Q: Which surface of the target does this minibinder cover? The target is the S1 motif domain of polyribonucleotide nucleotidyltransferase from Chlamydia trachomatis serovar A.

Target sequence: GKVYNGRVTSIATFGVFVEVLPGKEGLCHISELSKQKVDNISDFVKEGDKLAVKLLSINEKGQLKLSHK

Starting binder, 86 residues: SMFLDFLEFIVEMNIEHSDDEDFKDAYTLVRRLLREGASADEIKRIVEEYIKDKSPHVRKEIEDFVDFIVKRIRRHEARLAAAQSQ

Here is the predicted structure of the unmutated complex.
Amino acid sequence: GKVYNGRVTSIATFGVFVEVLPGKEGLCHISELSKQKVDNISDFVKEGDKLAVKLLSINEKGQLKLSHK
Amino acid sequence: SMFLDFLEFIVEMNIEHSDDEDFKDAYTLVRRLLREGASADEIKRIVEEYIKDKSPHVRKEIEDFVDFIVKRIRRHEARLAAAQSQ
């Protein structure tokens, strides 16, 4: 459940990739960006933006699942 | 490979967040093709054929997803080719 002030590194239609620590990137699915429905991620964030994210889990491959809501 | 693990993670996240069976089936097909070592061109061809009979909403979202996957694969391959030529 730790919260990071991450940097948005790239945007896809399904979610946002966020660097939470140097060399550590996770994925925030579009459903995790807001309690309200987000139709277009580009309306919500831009590459380079700071985005506060909570670490939900780390899988066995070391990949980070993130949430903003 | 770490790259393949990354792509599978992305696909797994979309499977997990899908409530619609057409979406789940399409994402599962992508996961299978990645695991089988299919090329970017094969993934695009096979998945787009699979979804051609689906609703416009399903087709648009899956086409966008596949374009993302294909772009990442092609970028990775270009980076590997450049590294080998140095």

A: It covers a face of beta strands and the adjoining loops. The target's F14, F17 and L27 form a hydrophobic patch, bordered by its polar H29, S31, E32, K61, Q63 and K65. The binder lays helices 1 and 4 across this surface. All structures and outcomes here are computed rather than measured, with each substitution's effect inferred from how a predicted interface ranks.

Q: Trial 1 makes the substitution I10V in binder helix 1. What happens?

A: Predicted affinity increases, and this design becomes the current lead. Both isoleucine and valine rest against the target's F14 and F17. Valine keeps the branched, hydrophobic character with one carbon fewer, so it may fit more easily beside those rings, though the unchanged contacts do not establish why.

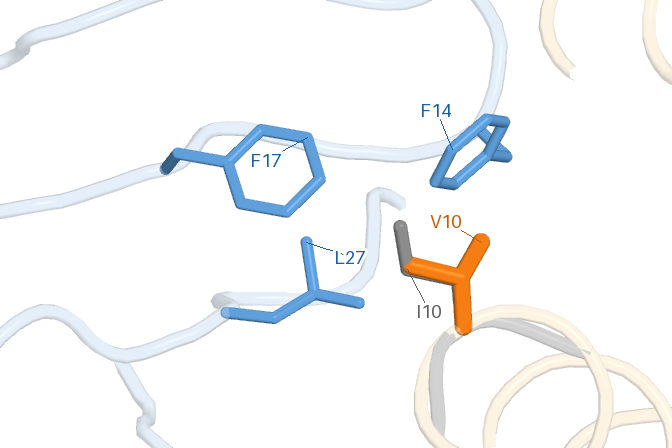
Binder substitution I10V beside target F14, F17 and L27, with the old side chain gray, the new one orange and target residues blue. Here and below, any dashes link polar atoms that lie close in one sampled model; the description keeps to bonds found in a majority of the models.

Q: How does F9M, one position earlier, fare in trial 2?

A: It ranks far worse, so F9 stays. The binder's phenylalanine lies against the target's L27, Q63 and K65, whereas the methionine variant cannot be placed reliably on the target. There are no trustworthy new contacts to compare, but a broad, rigid ring plausibly gives support that a flexible chain cannot.

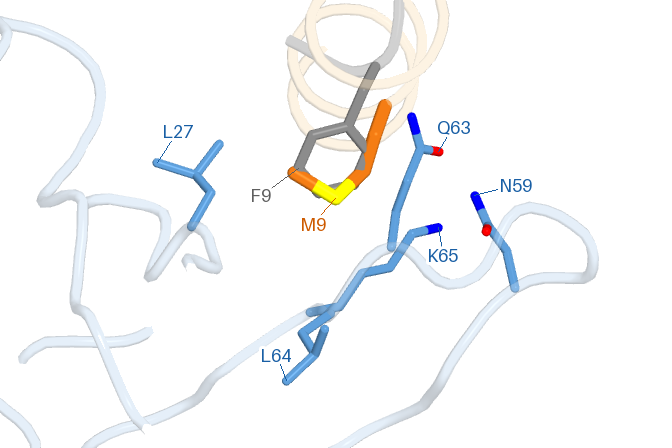
Binder substitution F9M with target L27, N59, Q63, L64 and K65.

Q: Trial 3 pairs N14E in helix 1 with D64E in helix 4. What is the result?

A: Predicted affinity decreases sharply, and neither is kept. Like the asparagine it replaces, binder E14 touches target F14 and hydrogen-bonds to target H29. Binder E64 only grazes target T13, which the aspartate sits against, while binder M13 gains contact with target H29. Longer side chains or the added negative charge may be unwelcome, but the two substitutions cannot be judged separately.

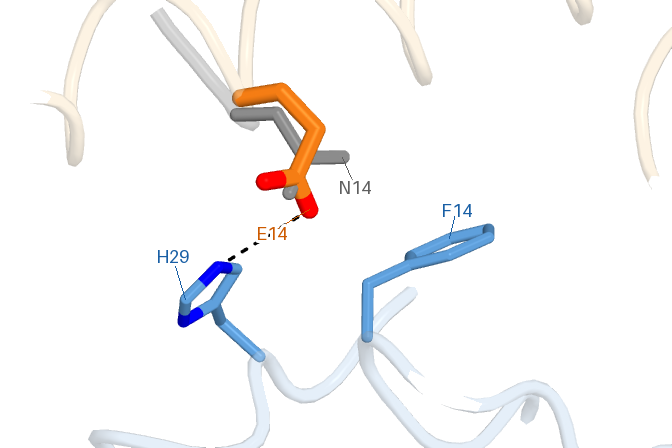
Binder substitution N14E with target F14 and H29.

Q: What about N14T by itself, in trial 4?

A: That ranks worse than the current lead and is dropped. Threonine still meets target F14 but loses the hydrogen bond to target H29, and the bond between binder H17 and target S31 also disappears. Threonine's hydroxyl sits closer to the backbone than asparagine's amide, so it may lack the reach for this polar partner.

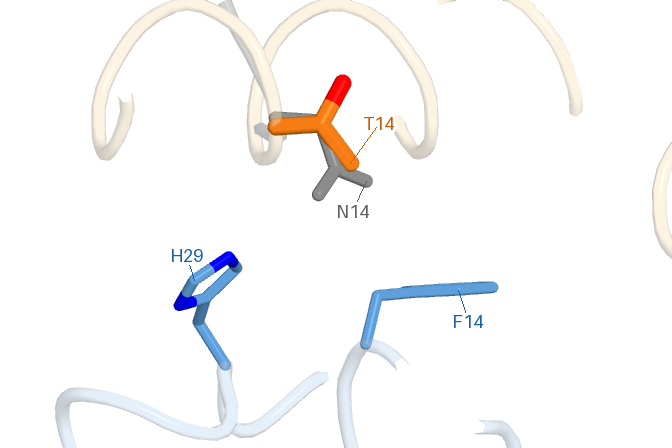
Binder substitution N14T with target F14 and H29.

Q: Trial 5 tries H17Y, farther along helix 1. How does it compare?

A: It ranks better, and H17Y joins I10V in the current lead. The histidine touches the target's H29 and E32 and hydrogen-bonds to its S31. Tyrosine lies against all three and hydrogen-bonds to target E32 instead. Its larger ring and hydroxyl tip seem to suit this polar rim, even though binder F9 loses contact with target K65.

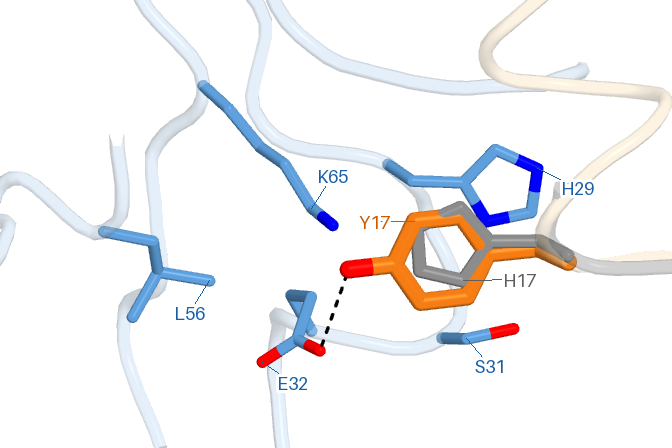
Binder substitution H17Y with target H29, S31, E32, L56 and K65.

Q: In trial 6, helix 1 takes both M13S and Y17S. What follows?

A: A large decrease in predicted affinity, so the current lead stands. Binder M13 rests on target L27 and K65, while serine there only brushes target L27 and H29. Binder S17 keeps contact with target H29 but gives up target S31 and E32, hydrogen bond included. Binder F9 regains target K65. Together, the small serines probably leave too much surface uncovered.

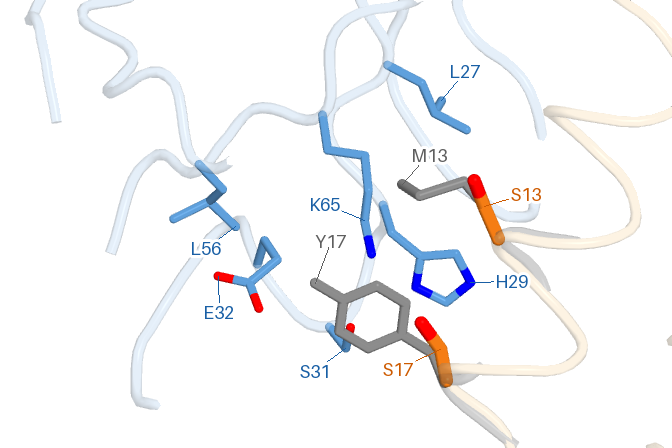
Binder substitutions M13S and Y17S with target L27, H29, S31, E32, L56 and K65.

Q: What does R72F, in helix 4, do in trial 7?

A: The design ranks worse, and arginine is retained. Binder R72 hydrogen-bonds to target S10, whereas phenylalanine finds no lasting partner. The cost could come from the lost bond or from leaving a hydrophobic ring unpaired at the edge of the interface.

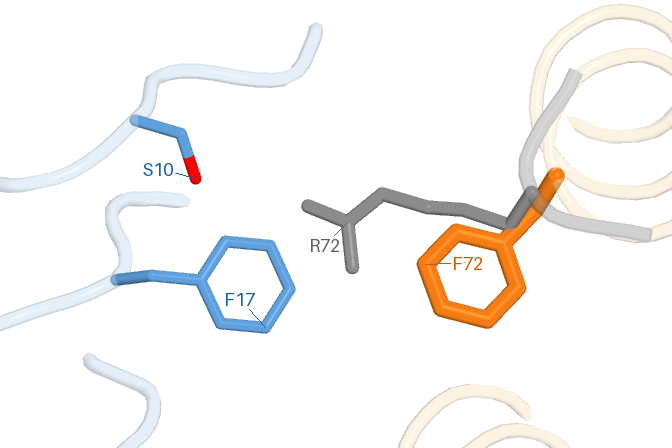
Binder substitution R72F with target S10 and F17.

Q: Trial 8 combines M13E in helix 1 with F68W in helix 4. How does that go?

A: Predicted affinity increases, and both enter the current lead. Binder E13 keeps methionine's contacts with target L27 and K65, placing a negative charge near the lysine. Binder W68 stays on target F14 and F17 but lacks phenylalanine's contact with target A12, and binder D5 loses a backbone hydrogen bond to target Q63. A broader aromatic ring or complementary charge could explain the gain, but neither substitution is tested alone.

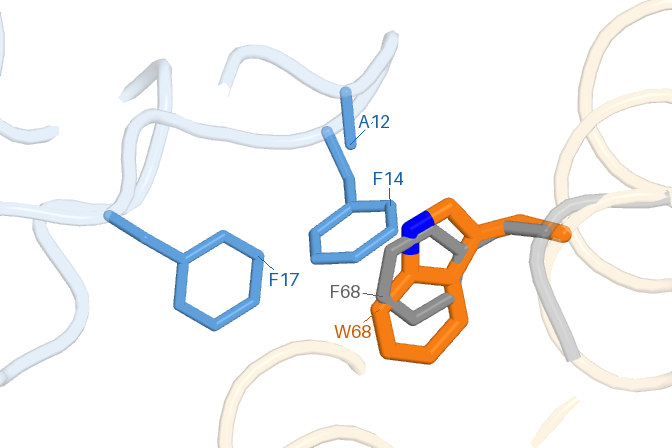
Binder substitution F68W with target A12, F14 and F17.

Q: Trial 9 places A26G in helix 2. What is the effect?

A: The ranking is about the same, and alanine stays. Neither residue has a persistent contact with the target. Glycine generally makes helices less stable, but no clear penalty appears here.

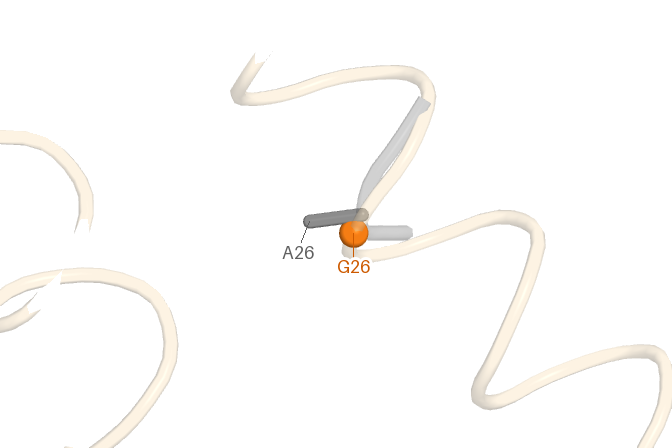
Binder substitution A26G, with no target residue near enough to draw.

Q: And S85N, in helix 4, for trial 10?

A: Predicted affinity is essentially unchanged, so the substitution is not carried forward. This position is next to the binder's C-terminus, and neither small polar side chain engages the target in any steady way.

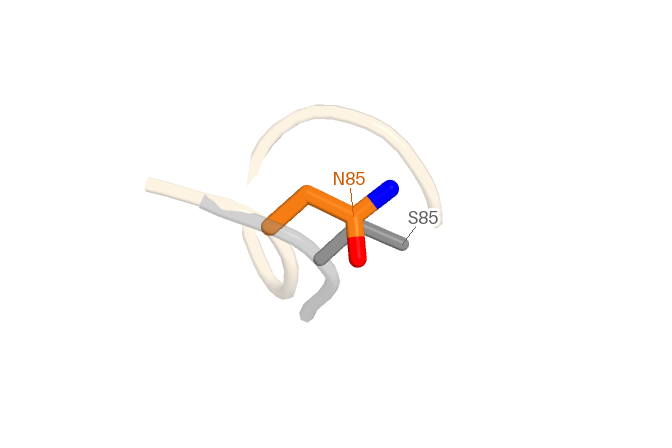
Binder substitution S85N, with no target residue close enough to show.

Q: Trial 11 puts E49R and K52R into helix 3. Where does it rank?

A: Roughly level with the current lead, which remains in place. One substitution reverses a charge and the other preserves one, but neither position holds a target contact before or after, which probably explains the indifference.

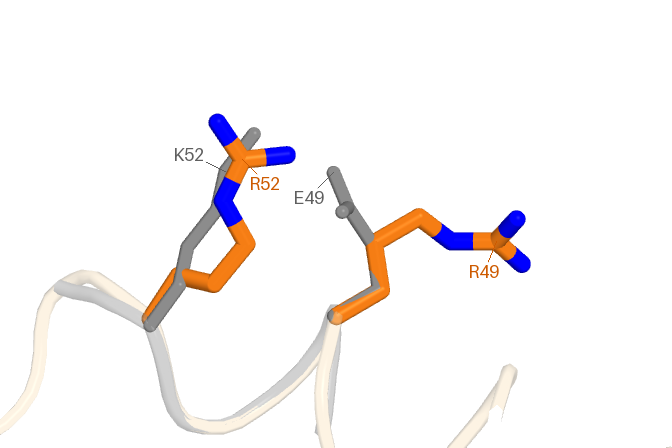
Binder substitutions E49R and K52R, with no target residue within drawing range.

Q: What comes of E8L, in helix 1, in trial 12?

A: There is no appreciable change in predicted affinity, and E8 is kept. Although it neighbours binder F9, neither glutamate nor leucine settles against the target. Consecutive residues point in different directions around a helix, so a hydrophobic side chain on a binding helix need not reach the interface.

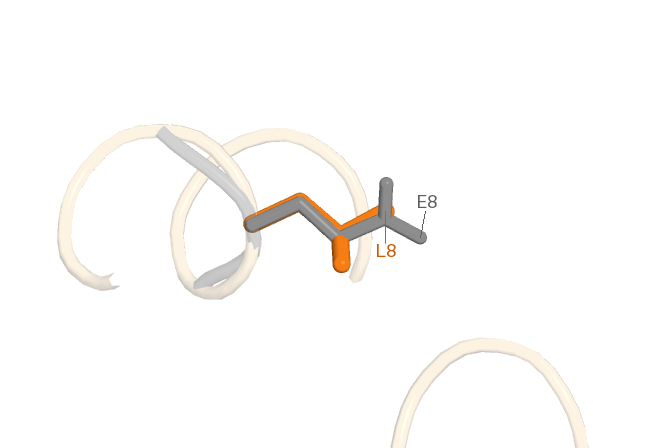
Binder substitution E8L, with no target residue near enough to draw.

Q: Trial 13 makes F6Y in the same helix. How does it fare?

A: It ranks worse and is set aside. Both rings lie against target F17, so the contacts alone do not explain the drop. One possibility is that tyrosine's hydroxyl is partly shielded from water without gaining a hydrogen bond in return.

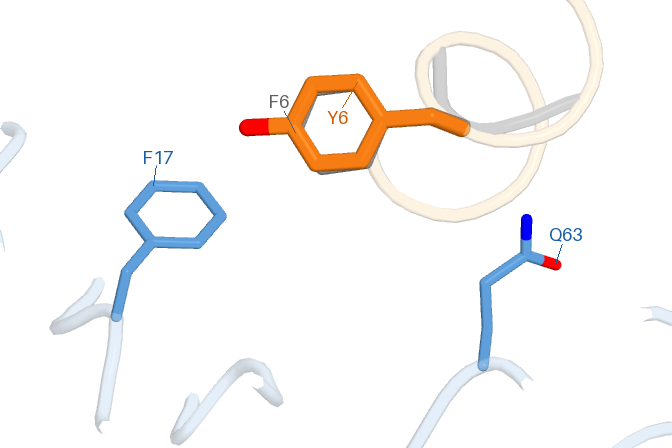
Binder substitution F6Y with target F17 and Q63.

Q: What happens with R72Q, in helix 4, in trial 14?

A: The ranking hardly moves, and R72 stays. In the current lead, this arginine no longer has a steady target contact, and glutamine makes none either. A polar replacement is thus tolerated, hinting that phenylalanine's hydrophobicity contributes to the R72F result, although the two trials start from different designs.

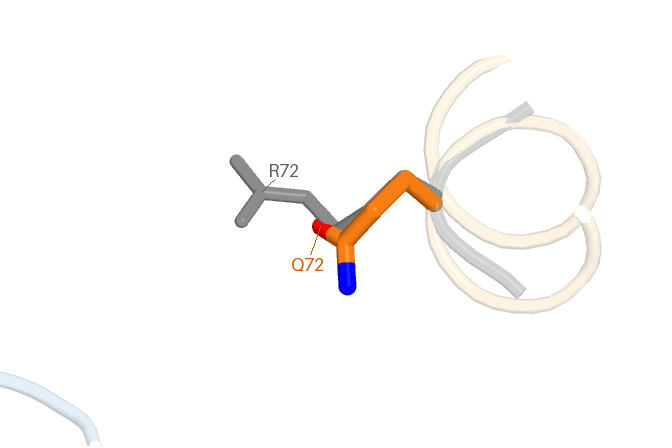
Binder substitution R72Q, with no target residue close enough to show.

Q: Trial 15 tries N14Q in helix 1. What is the outcome?

A: Predicted affinity decreases, so asparagine remains. Glutamine preserves both the contact with target F14 and the hydrogen bond to target H29, but binder D64 loses its contact with target T13. The extra methylene may shift how the binder sits. Taken with the threonine and glutamate variants, this suggests that the position needs a particular reach as well as a hydrogen bond.

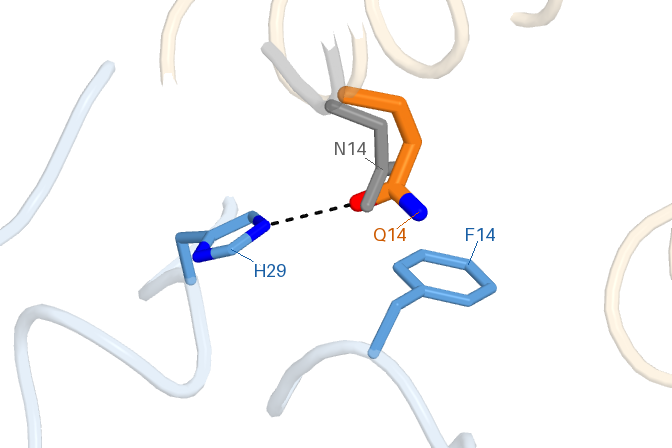
Binder substitution N14Q with target F14 and H29.

Q: How does D64A, in helix 4, do in trial 16?

A: It ranks about even with the current lead and is not adopted. Aspartate rests against target T13, while alanine scarcely reaches it. That contact therefore seems to contribute little, and its loss alone is unlikely to explain the results of N14Q or of N14E with D64E.

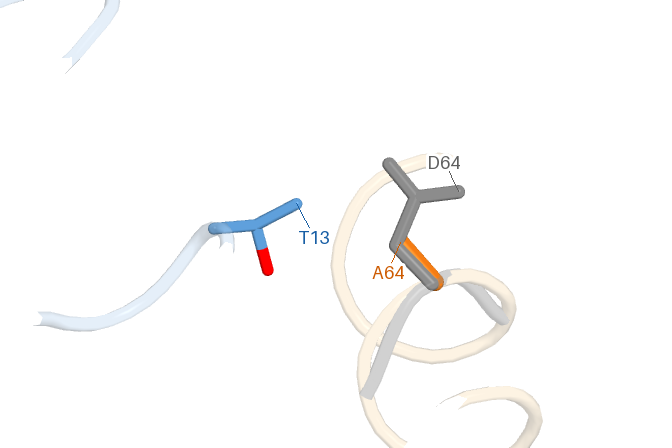
Binder substitution D64A with target T13.

Q: Trial 17 makes Y17R in helix 1. What do the predictions say?

A: The design ranks worse, and tyrosine stays. In the current lead, binder Y17 touches the target's H29, S31, E32 and K65 and hydrogen-bonds to that glutamate. Arginine keeps only target H29 and E32, forming a salt bridge with the latter. Target K65 meanwhile gains a contact with binder F9 and a salt bridge with binder E13. The new charge pairs apparently do not make up for the ring's broad coverage.

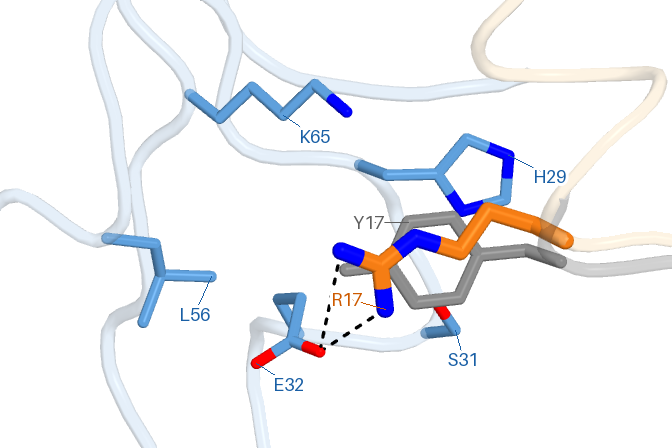
Binder substitution Y17R with target H29, S31, E32, L56 and K65.

Q: Which design is best overall?

A: The one from trial 8, carrying I10V, M13E, H17Y and F68W. It ranks far better than the starting binder, and its interface is predicted with confidence.

Final sequence: SMFLDFLEFVVEENIEYSDDEDFKDAYTLVRRLLREGASADEIKRIVEEYIKDKSPHVRKEIEDFVDWIVKRIRRHEARLAAAQSQ

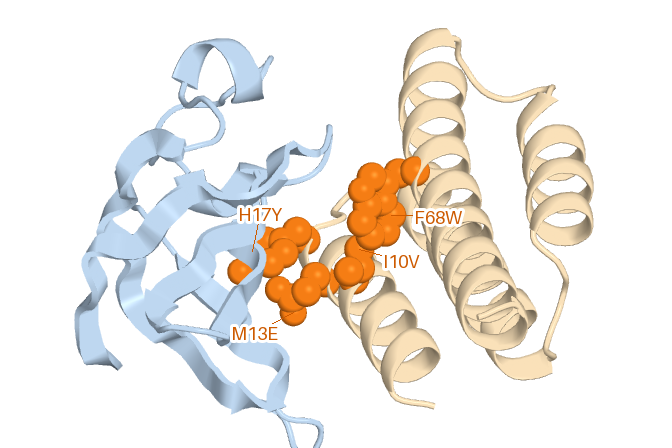
The whole final complex, with the target pale blue, the binder pale orange and side chains that differ from the start as orange spheres.

Q: What does this target want from a binder?

A: The predictions favor a closely fitted, largely aromatic surface over the target's F14, F17 and L27. On the binder, that means phenylalanine at positions 6 and 9 and the compact valine at 10. Binder F65, which is never varied, also covers target F14. Binder W68 on the aromatic patch and E13 beside target K65 are favored as a pair.

At the polar rim, they favor asparagine at binder position 14, bonding to target H29, and tyrosine at binder position 17, spanning target H29, S31, E32 and K65. The binder's D5 and E16 form salt bridges with target K61 and K65 respectively, though their importance is untested.

The binder substitutions to avoid, by these predictions, are methionine at 9, tyrosine at 6, threonine or glutamine at 14, arginine at 17 and phenylalanine at 72, along with paired serines at 13 and 17 or paired glutamates at 14 and 64. Those tried away from the interface make little difference. Side-chain size and shape appear to matter most here, since keeping a hydrogen bond or adding a salt bridge does not ensure higher predicted affinity.